Student: The target is the zinc chelation protein SecC from Brevibacillus laterosporus, possibly just one domain of it: MLHKYIDLDLTWDNENYITTAHNIVKNMQADYKPDTIAAAINLWHKYAHATHPVIRKAGIIEASIEYSIATIMDIPITQAALASKYNVSAGTISKRVQDMLDNDWFTEQTTS

The starting binder is a nanobody, numbered sequentially along its chain: EVQLVESGGGLVQAGGSLRLSCVASGITLSRRRLAWYRQPPGNERDWVATIFRSFTVLADSVKGRFTVSRDNAKNTLYLQMNSLEPEDTATYYCWDGDSKIWGQGTLVTVSS

Modelled complex:
């Protein structure tokens, strides 16, 4: 269901972004409800469209998206646990998560 | 002092609509993790919807019927509830994820 959503319902700028979206499903499906995983895909889609990141190593985006959506939805998880799960450093996750959650692409433009 | 005050609850027939409001004081709602939860009589509090900046997530049980939004000028979070069903009967709470403060709740009763 989520694989069809990624392939058929969303438009992606880069095949690597599609691959990353499928990895998010694969890595989260054992531990998260489908609506949380769909939210993670939507977060990745919005982030990728806004920032056009260069993906140099698998796992960094996936870990950072998992941490970011868990944070948004108040699901307890640590960067250390995700660093172990994805074999990336916690510092790398922290920097990418900060970029996802705190940067200008996420700032609302309609505030008066 | 941070306060969240919900309003807009009431008695409505199945198939009807209501709009809940959550007015904040002591904080500015823009850029915050904000959520709606609901507690059916005699049951645990269930997550309904989350908004973070421009990113929104709805629980599967309300997707397509409910919409979450924020009016930054009025410092108000909204939950639009359409096609209401008796199982939507609950006290609805707004929640600010950054301060961890709950509102007092507003009761929604959906009759057949």
């Amino acid at each position: 269901m989520l694989h069809k959503y990624i392939d058929l319902d969303l438009t992606w700028d880069n095949e690597n972004y599609i691959t990353t979206a499928h990895n998010i499903v694969k890595n989260m499906q054992a531990d998260y409800k489908p609506d949380t995983i769909a939210a993670a895909i939507n977060l990745w889609h919005k982030y990728a469209h806004a920032t056009h990141p260069v993906i140099r190593k698998a796992g960094i985006i996936e870990a950072s998206i998992e941490y970011s959506i868990a944070t948004i939805m108040d699901i307890p998880i640590t960067q250390a646990a995700l660093a172990s799960k994805y074999n990336v450093s916690a510092g790398t996750i922290s920097k990418r998560v900060q970029d996802m959650l705190d940067n200008d692409w996420f700032t609302e433009q309609t505030t008066s | 002092e941070v306060q969240l005050v919900e309003s807009g609850g009431g008695l409505v027939q199945a198939g009807g609509s209501l709009r809940l409001s959550c007015v904040a004081s002591g904080i500015t709602l823009s850029r915050r993790r904000l959520a709606w939860y609901r507690q059916p009589p005699g049951n645990e509090r269930d997550w309904v919807a989350t908004i973070f900046r421009s990113f929104t997530v709805l629980a599967d049980s309300v997707k397509g019927r409910f919409t979450v939004s924020r009016d930054n000028a009025k410092n108000t979070l909204y939950l639009q509830m359409n096609s209401l069903e008796p199982e939507d009967t609950a006290t609805y709470y707004c929640w600010d994820g950054d301060s961890k403060i709950w509102g007092q709740g507003t009761l929604v009763t959906v009759s057949s």

Where does it sit?

Tutor: On a mostly helical surface. Target A39, L43, I69, I72, M73, L101 and F106 offer hydrophobic contacts, accompanied by the charges of D35, K46, D74 and E108. The binder meets them with its CDR loops and some framework residues. All the structures and effects we discuss are computed, not measured. Each mutant is built on and compared with the best design so far, which we call the reference.

Student: In the binder's CDR2, F52 lies against target I72, L101 and F106. Does F52R do anything to predicted binding at all?

Tutor: Yes, it weakens it greatly. No reliable binding arrangement emerges, so there are no new contacts to describe. The likely problem is putting a charge among hydrophobic side chains where a ring used to fit.

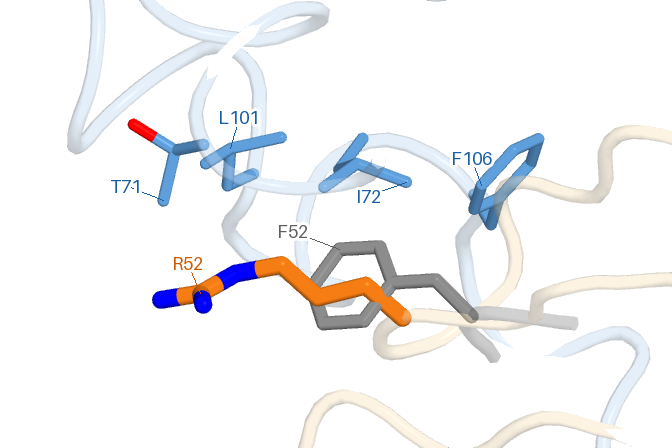
F52R beside target T71, I72, L101 and F106, with the old side chain gray, the new one orange and target residues blue. The close-ups each come from a single predicted structure, whose polar contacts are dashed; some don't hold up in repeat predictions, and the text doesn't count them.

Student: R33 in CDR1 hydrogen-bonds to the backbone of target T71, touches I72 and forms a salt bridge with D74. What would you anticipate from R33I?

Tutor: Essentially no change in predicted binding. Isoleucine loses both polar links but rests against target T71 and I72, so nonpolar contact may make up for them. The reference keeps R33.

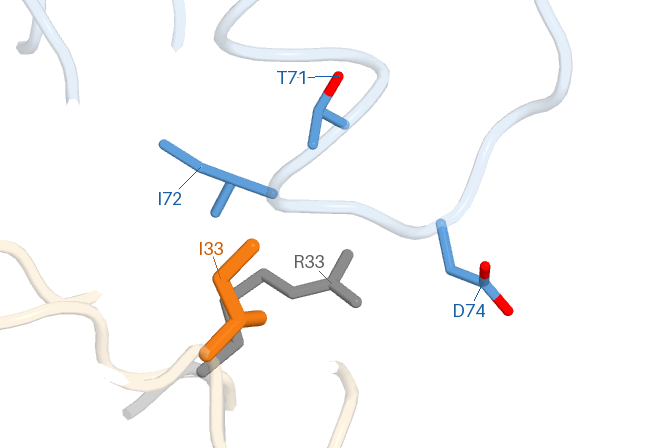
R33I with target T71, I72 and D74.

Student: F55 in CDR2 nestles among target A39, N42, L43, K46, I69 and F106. Is F55T something I'd regret ordering?

Tutor: Probably; predicted binding gets much worse, and the model cannot place the binder with confidence. Threonine is presumably too small to fill the space between those residues.

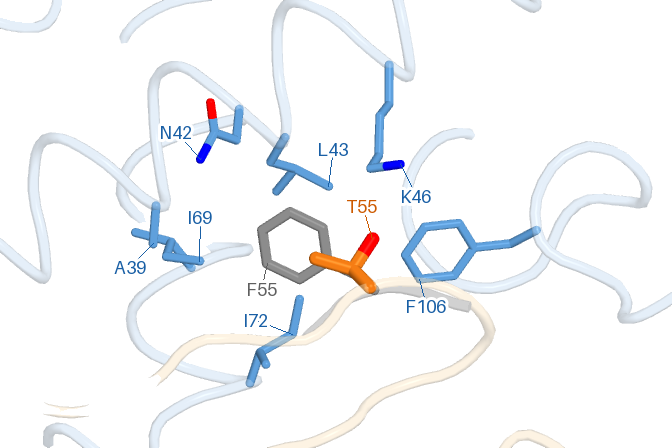
F55T laid onto the reference pose, with target A39, N42, L43, K46, I69 and F106.

Student: K100 in CDR3 makes a salt bridge with target D74. Is K100R an upgrade over the reference?

Tutor: Yes, it's a predicted upgrade, and it becomes the reference. Arginine makes the same salt bridge, so the contacts alone don't explain the gain. Its broad guanidinium group may pair with the carboxylate more favorably.

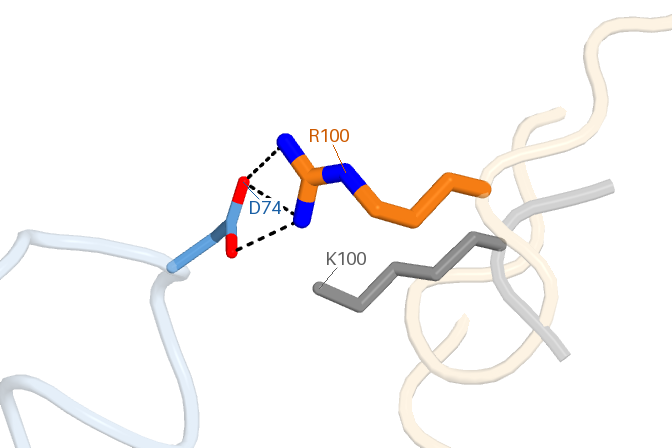
K100R with target D74.

Student: S54 in CDR2 hydrogen-bonds to target K46. Would S54D tighten or loosen the grip?

Tutor: Tighten it, the model predicts. Aspartate forms a salt bridge with target K46, touches T107 and hydrogen-bonds to its backbone. These additions seem to outweigh the loss of a backbone hydrogen bond between binder D60 and target D35. The reference now carries S54D+K100R.

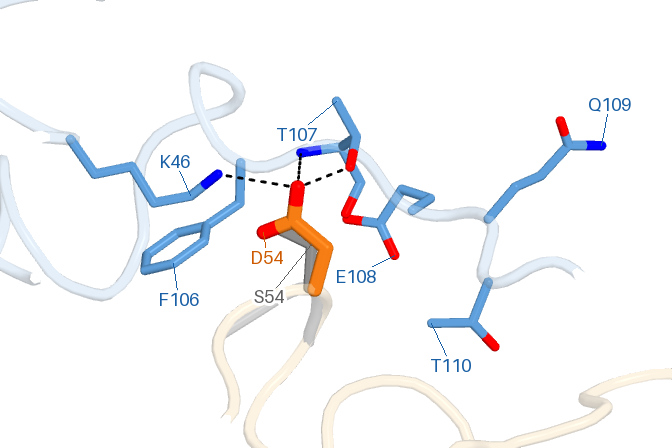
S54D with target K46, F106, T107 and E108.

Student: S30 in CDR1 has no lasting contact with the target. Does S30P do anything to binding?

Tutor: Not really, it's predicted to be neutral. Proline only grazes target E108. This edge of the interface apparently tolerates a stiffer backbone without profiting from it, and S30 stays.

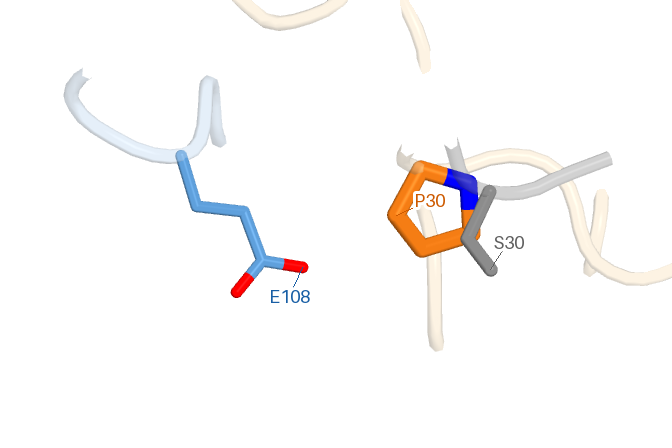
S30P with target E108.

Student: R53 in CDR2 hydrogen-bonds to the backbone of target L101 and leans on F106. What should I expect from R53K?

Tutor: About the same predicted binding. Lysine keeps both contacts, which suggests that neither depends on arginine's particular head group. The reference is unchanged.

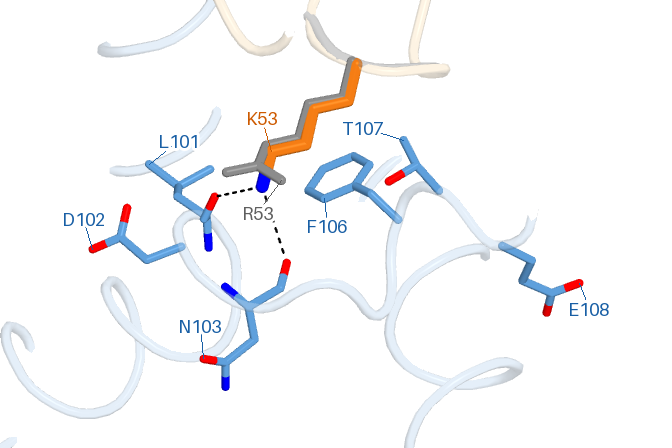
R53K with target L101, D102, N103 and F106.

Student: Binder D54 pairs with target K46 and holds T107 by side-chain contact and a bond to its backbone. Would I regret ordering D54E?

Tutor: Probably; predicted binding gets worse. Glutamate touches target Q109 instead of K46 and T107. Binder R33 also stops resting against target T71, and binder T50 loses I72. The charge is the same, so the extra methylene likely carries it past its partners. D54 stays.

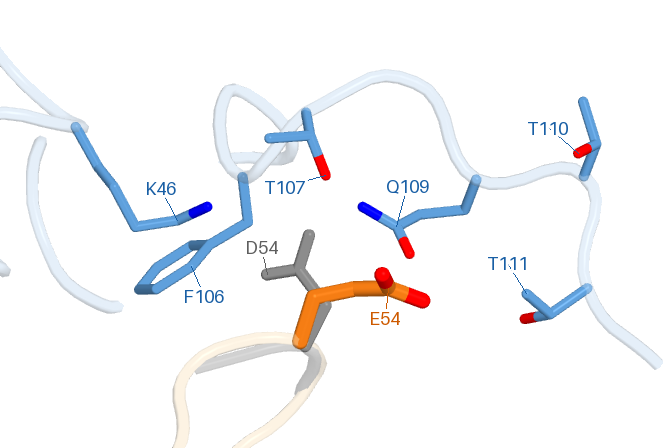
D54E with target K46, T107 and Q109.

Student: R31 in CDR1 just brushes target D102 and E108, while F52 sits against I72, L101 and F106. Is R31G+F52Y an upgrade?

Tutor: Yes, the prediction improves, and both replacements join the reference. Glycine only skims target E108. Tyrosine keeps the ring's three partners and adds a hydrogen bond to the L101 backbone. Nearby, binder S30 gains a hydrogen bond to target E108, binder R53 reaches N103, and binder D54 meets F106. The tyrosine hydroxyl could help, as could a more flexible CDR1, but the replacements come together and neither can take the credit alone.

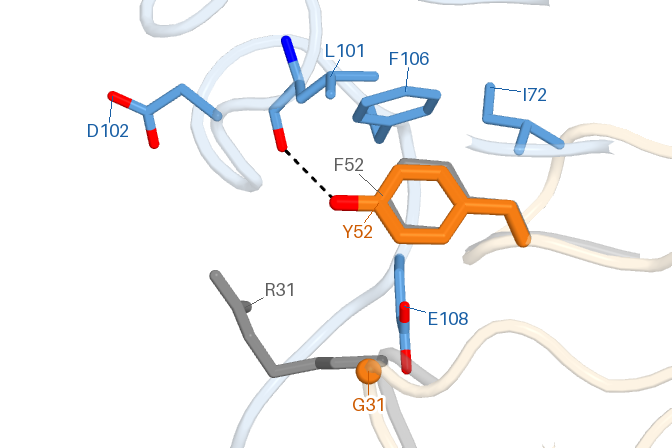
R31G+F52Y with target I72, L101, D102, F106 and E108.

Student: Binder R33 still lies along target T71 and I72, bonding to the T71 backbone and pairing with D74. Would R33S tighten or loosen the grip?

Tutor: Loosen it sharply, by prediction. Serine touches target I72 and bonds to its backbone, but leaves T71 and D74. Binder W95 also loses target D74, and binder N72 its hydrogen bond to E108. Since isoleucine is tolerated without the salt bridge, albeit in an earlier reference, I infer that bulk matters more than charge here.

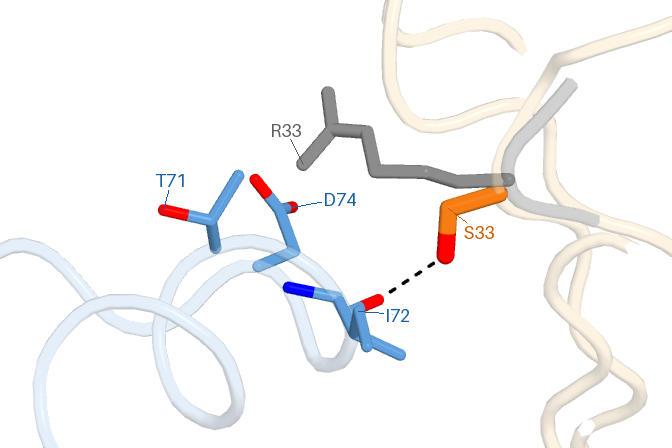
R33S with target T71, I72 and D74.

Student: Binder R53 now touches target N103 as well as F106, and still bonds to the L101 backbone. Does R53T do anything to binding?

Tutor: Yes, it's predicted to weaken it severely, and no dependable pose is found. Arginine and lysine can both stretch along target F106, whereas short, branched threonine probably cannot.

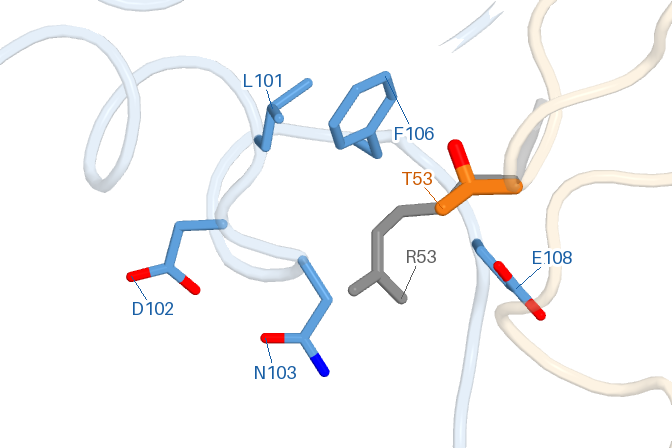
R53T laid onto the reference pose, with target L101, D102, N103 and F106.

Student: Binder D54 has its salt bridge to target K46, touches F106 and T107, and hydrogen-bonds to T107. L58, also in CDR2, grazes target D35. What would you anticipate from D54S+L58M?

Tutor: A decline in predicted binding. Serine hydrogen-bonds to target K46 and the T107 backbone, but the salt bridge is gone, and methionine finds no stable partner. Binder R53 trades target N103 for a salt bridge with D102, and binder F55 gains F106. Losing aspartate is a plausible cause, given the earlier gain from S54D alone, though L58M may contribute. Neither is kept.

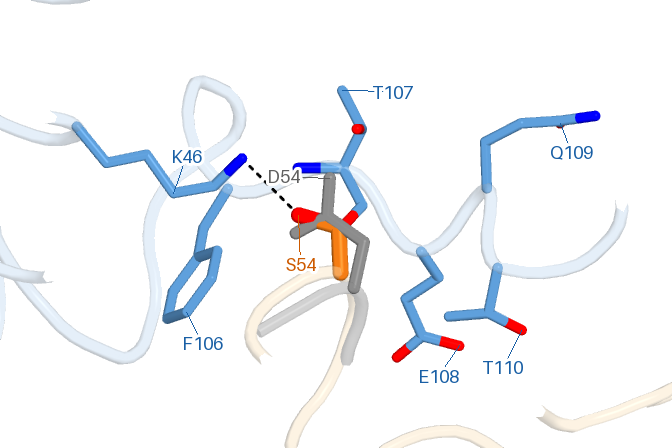
The D54S replacement with target K46, F106 and T107.

Student: Binder L58 has only that faint contact with target D35. Is L58I something I'd regret ordering?

Tutor: Not really; predicted binding is about the same. Isoleucine makes no persistent contact, and there was probably little to lose. L58 stays.

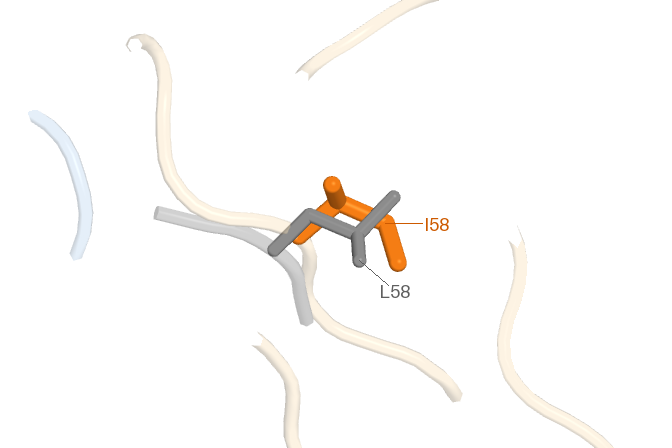
L58I, with no target residue close enough to be drawn.

Student: Binder Y52 fits against target I72, L101 and F106 and bonds to the L101 backbone. Is Y52H an upgrade?

Tutor: No, it's a large predicted downgrade. Histidine keeps the hydrogen bond and touches target L101 and F106, but loses I72. The binder's R33, R53 and D54 each give up a contact too. The hydrogen bond seems insufficient when the ring is smaller and more polar.

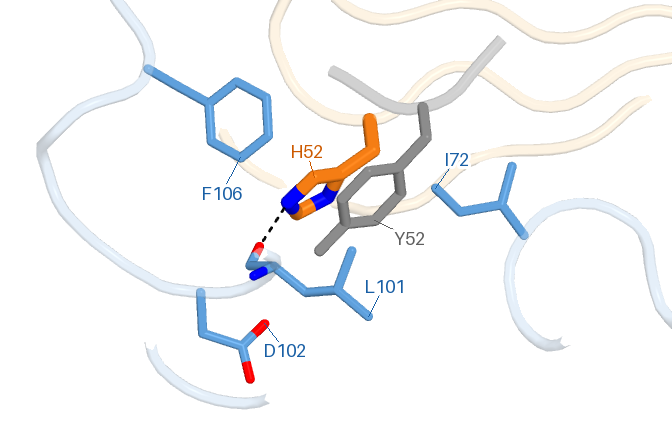
Y52H with target I72, L101, D102 and F106.

Student: Starting from that same tyrosine, with its three partners and its hydrogen bond, would Y52L tighten or loosen the grip?

Tutor: Loosen it greatly, in the model. Leucine touches only target L101, and the binder shifts. Its R33 moves from target T71 to L101, its W47 picks up D74 and the I72 backbone, and its S30 lets go of E108. Hydrophobicity alone seems inadequate; spanning this patch probably takes a broad, flat ring. Y52 stays.

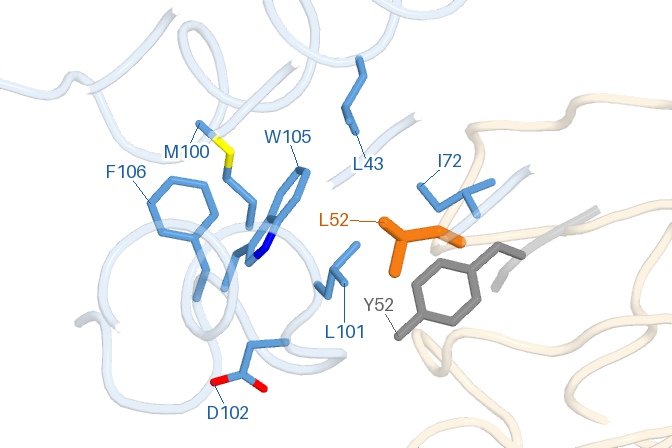
Y52L with target I72, L101, W105 and F106.

Student: Back to binder R53, which bonds to the target's L101 backbone and touches N103 and F106. Does R53F do anything to binding?

Tutor: Not really, it's neutral in the prediction. Phenylalanine keeps only target F106. Binder F55 gains F106 too, while binder D54 loses it and one hydrogen bond to T107, and binder D60 leaves D35. Arginine, lysine and phenylalanine all reach F106, so covering that ring may matter more than charge or the hydrogen bond. R53 stays.

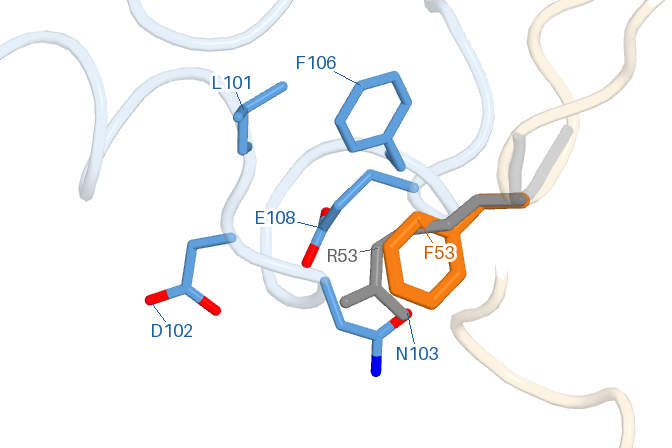
R53F with target L101, N103 and F106.

Student: Binder F55 now sits among target A39, N42, L43, I69 and I72. What outcome would you anticipate from F55W?

Tutor: A decline in predicted binding. Tryptophan adds target K46 and F106 and hydrogen-bonds to N42, and binder D60 regains its backbone bond to D35. But binder R33 loses its salt bridge to target D74, binder T50 loses I72, and binder R53 loses N103. The bigger ring may fit only by unseating other parts of the binder. F55 stays.

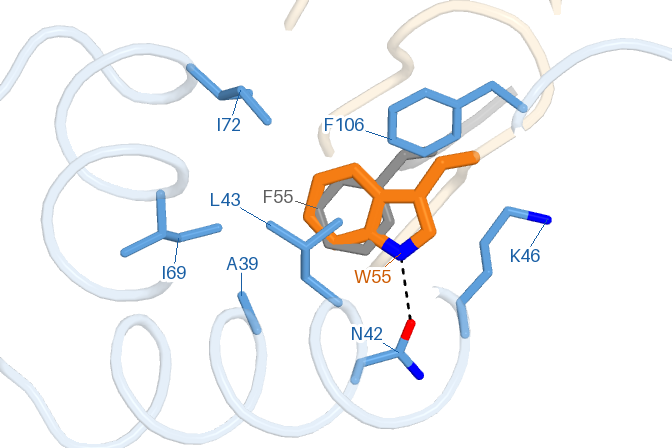
F55W with target A39, N42, L43, K46, I69, I72 and F106.

Student: So which design comes out best?

Tutor: The one carrying R31G+F52Y+S54D+K100R. It has a confidently modelled interface and far better predicted binding than the start: EVQLVESGGGLVQAGGSLRLSCVASGITLSGRRLAWYRQPPGNERDWVATIYRDFTVLADSVKGRFTVSRDNAKNTLYLQMNSLEPEDTATYYCWDGDSRIWGQGTLVTVSS

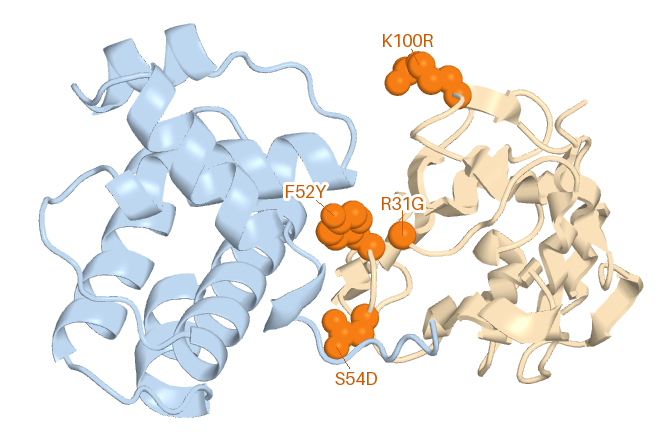
The whole final complex, with the target pale blue, the binder pale orange and side chains that differ from the start as orange spheres.

Student: What does this target want from a binder?

Tutor: The predictions favor two well-sized aromatic rings in CDR2. Binder position 52 needs to span target I72, L101 and F106, as phenylalanine and tyrosine do; tyrosine appears in the best design, alongside G31. Arginine, histidine and leucine fare very poorly there. At binder position 55, phenylalanine suits the hollow by target A39, L43 and I69, while threonine seems too small and tryptophan too large.

Around those rings, the predictions favor substantial side chains at binder positions 33 and 53: arginine or isoleucine against target T71 and I72, and arginine, lysine or phenylalanine against F106. Avoid serine at 33 and threonine at 53.

Charged partners appear to need the right shape, with aspartate preferred over glutamate or serine at binder position 54, facing target K46, and arginine over lysine at 100, facing D74. The peripheral replacements S30P and L58I make little predicted difference. Whether any of these designs really binds remains unknown.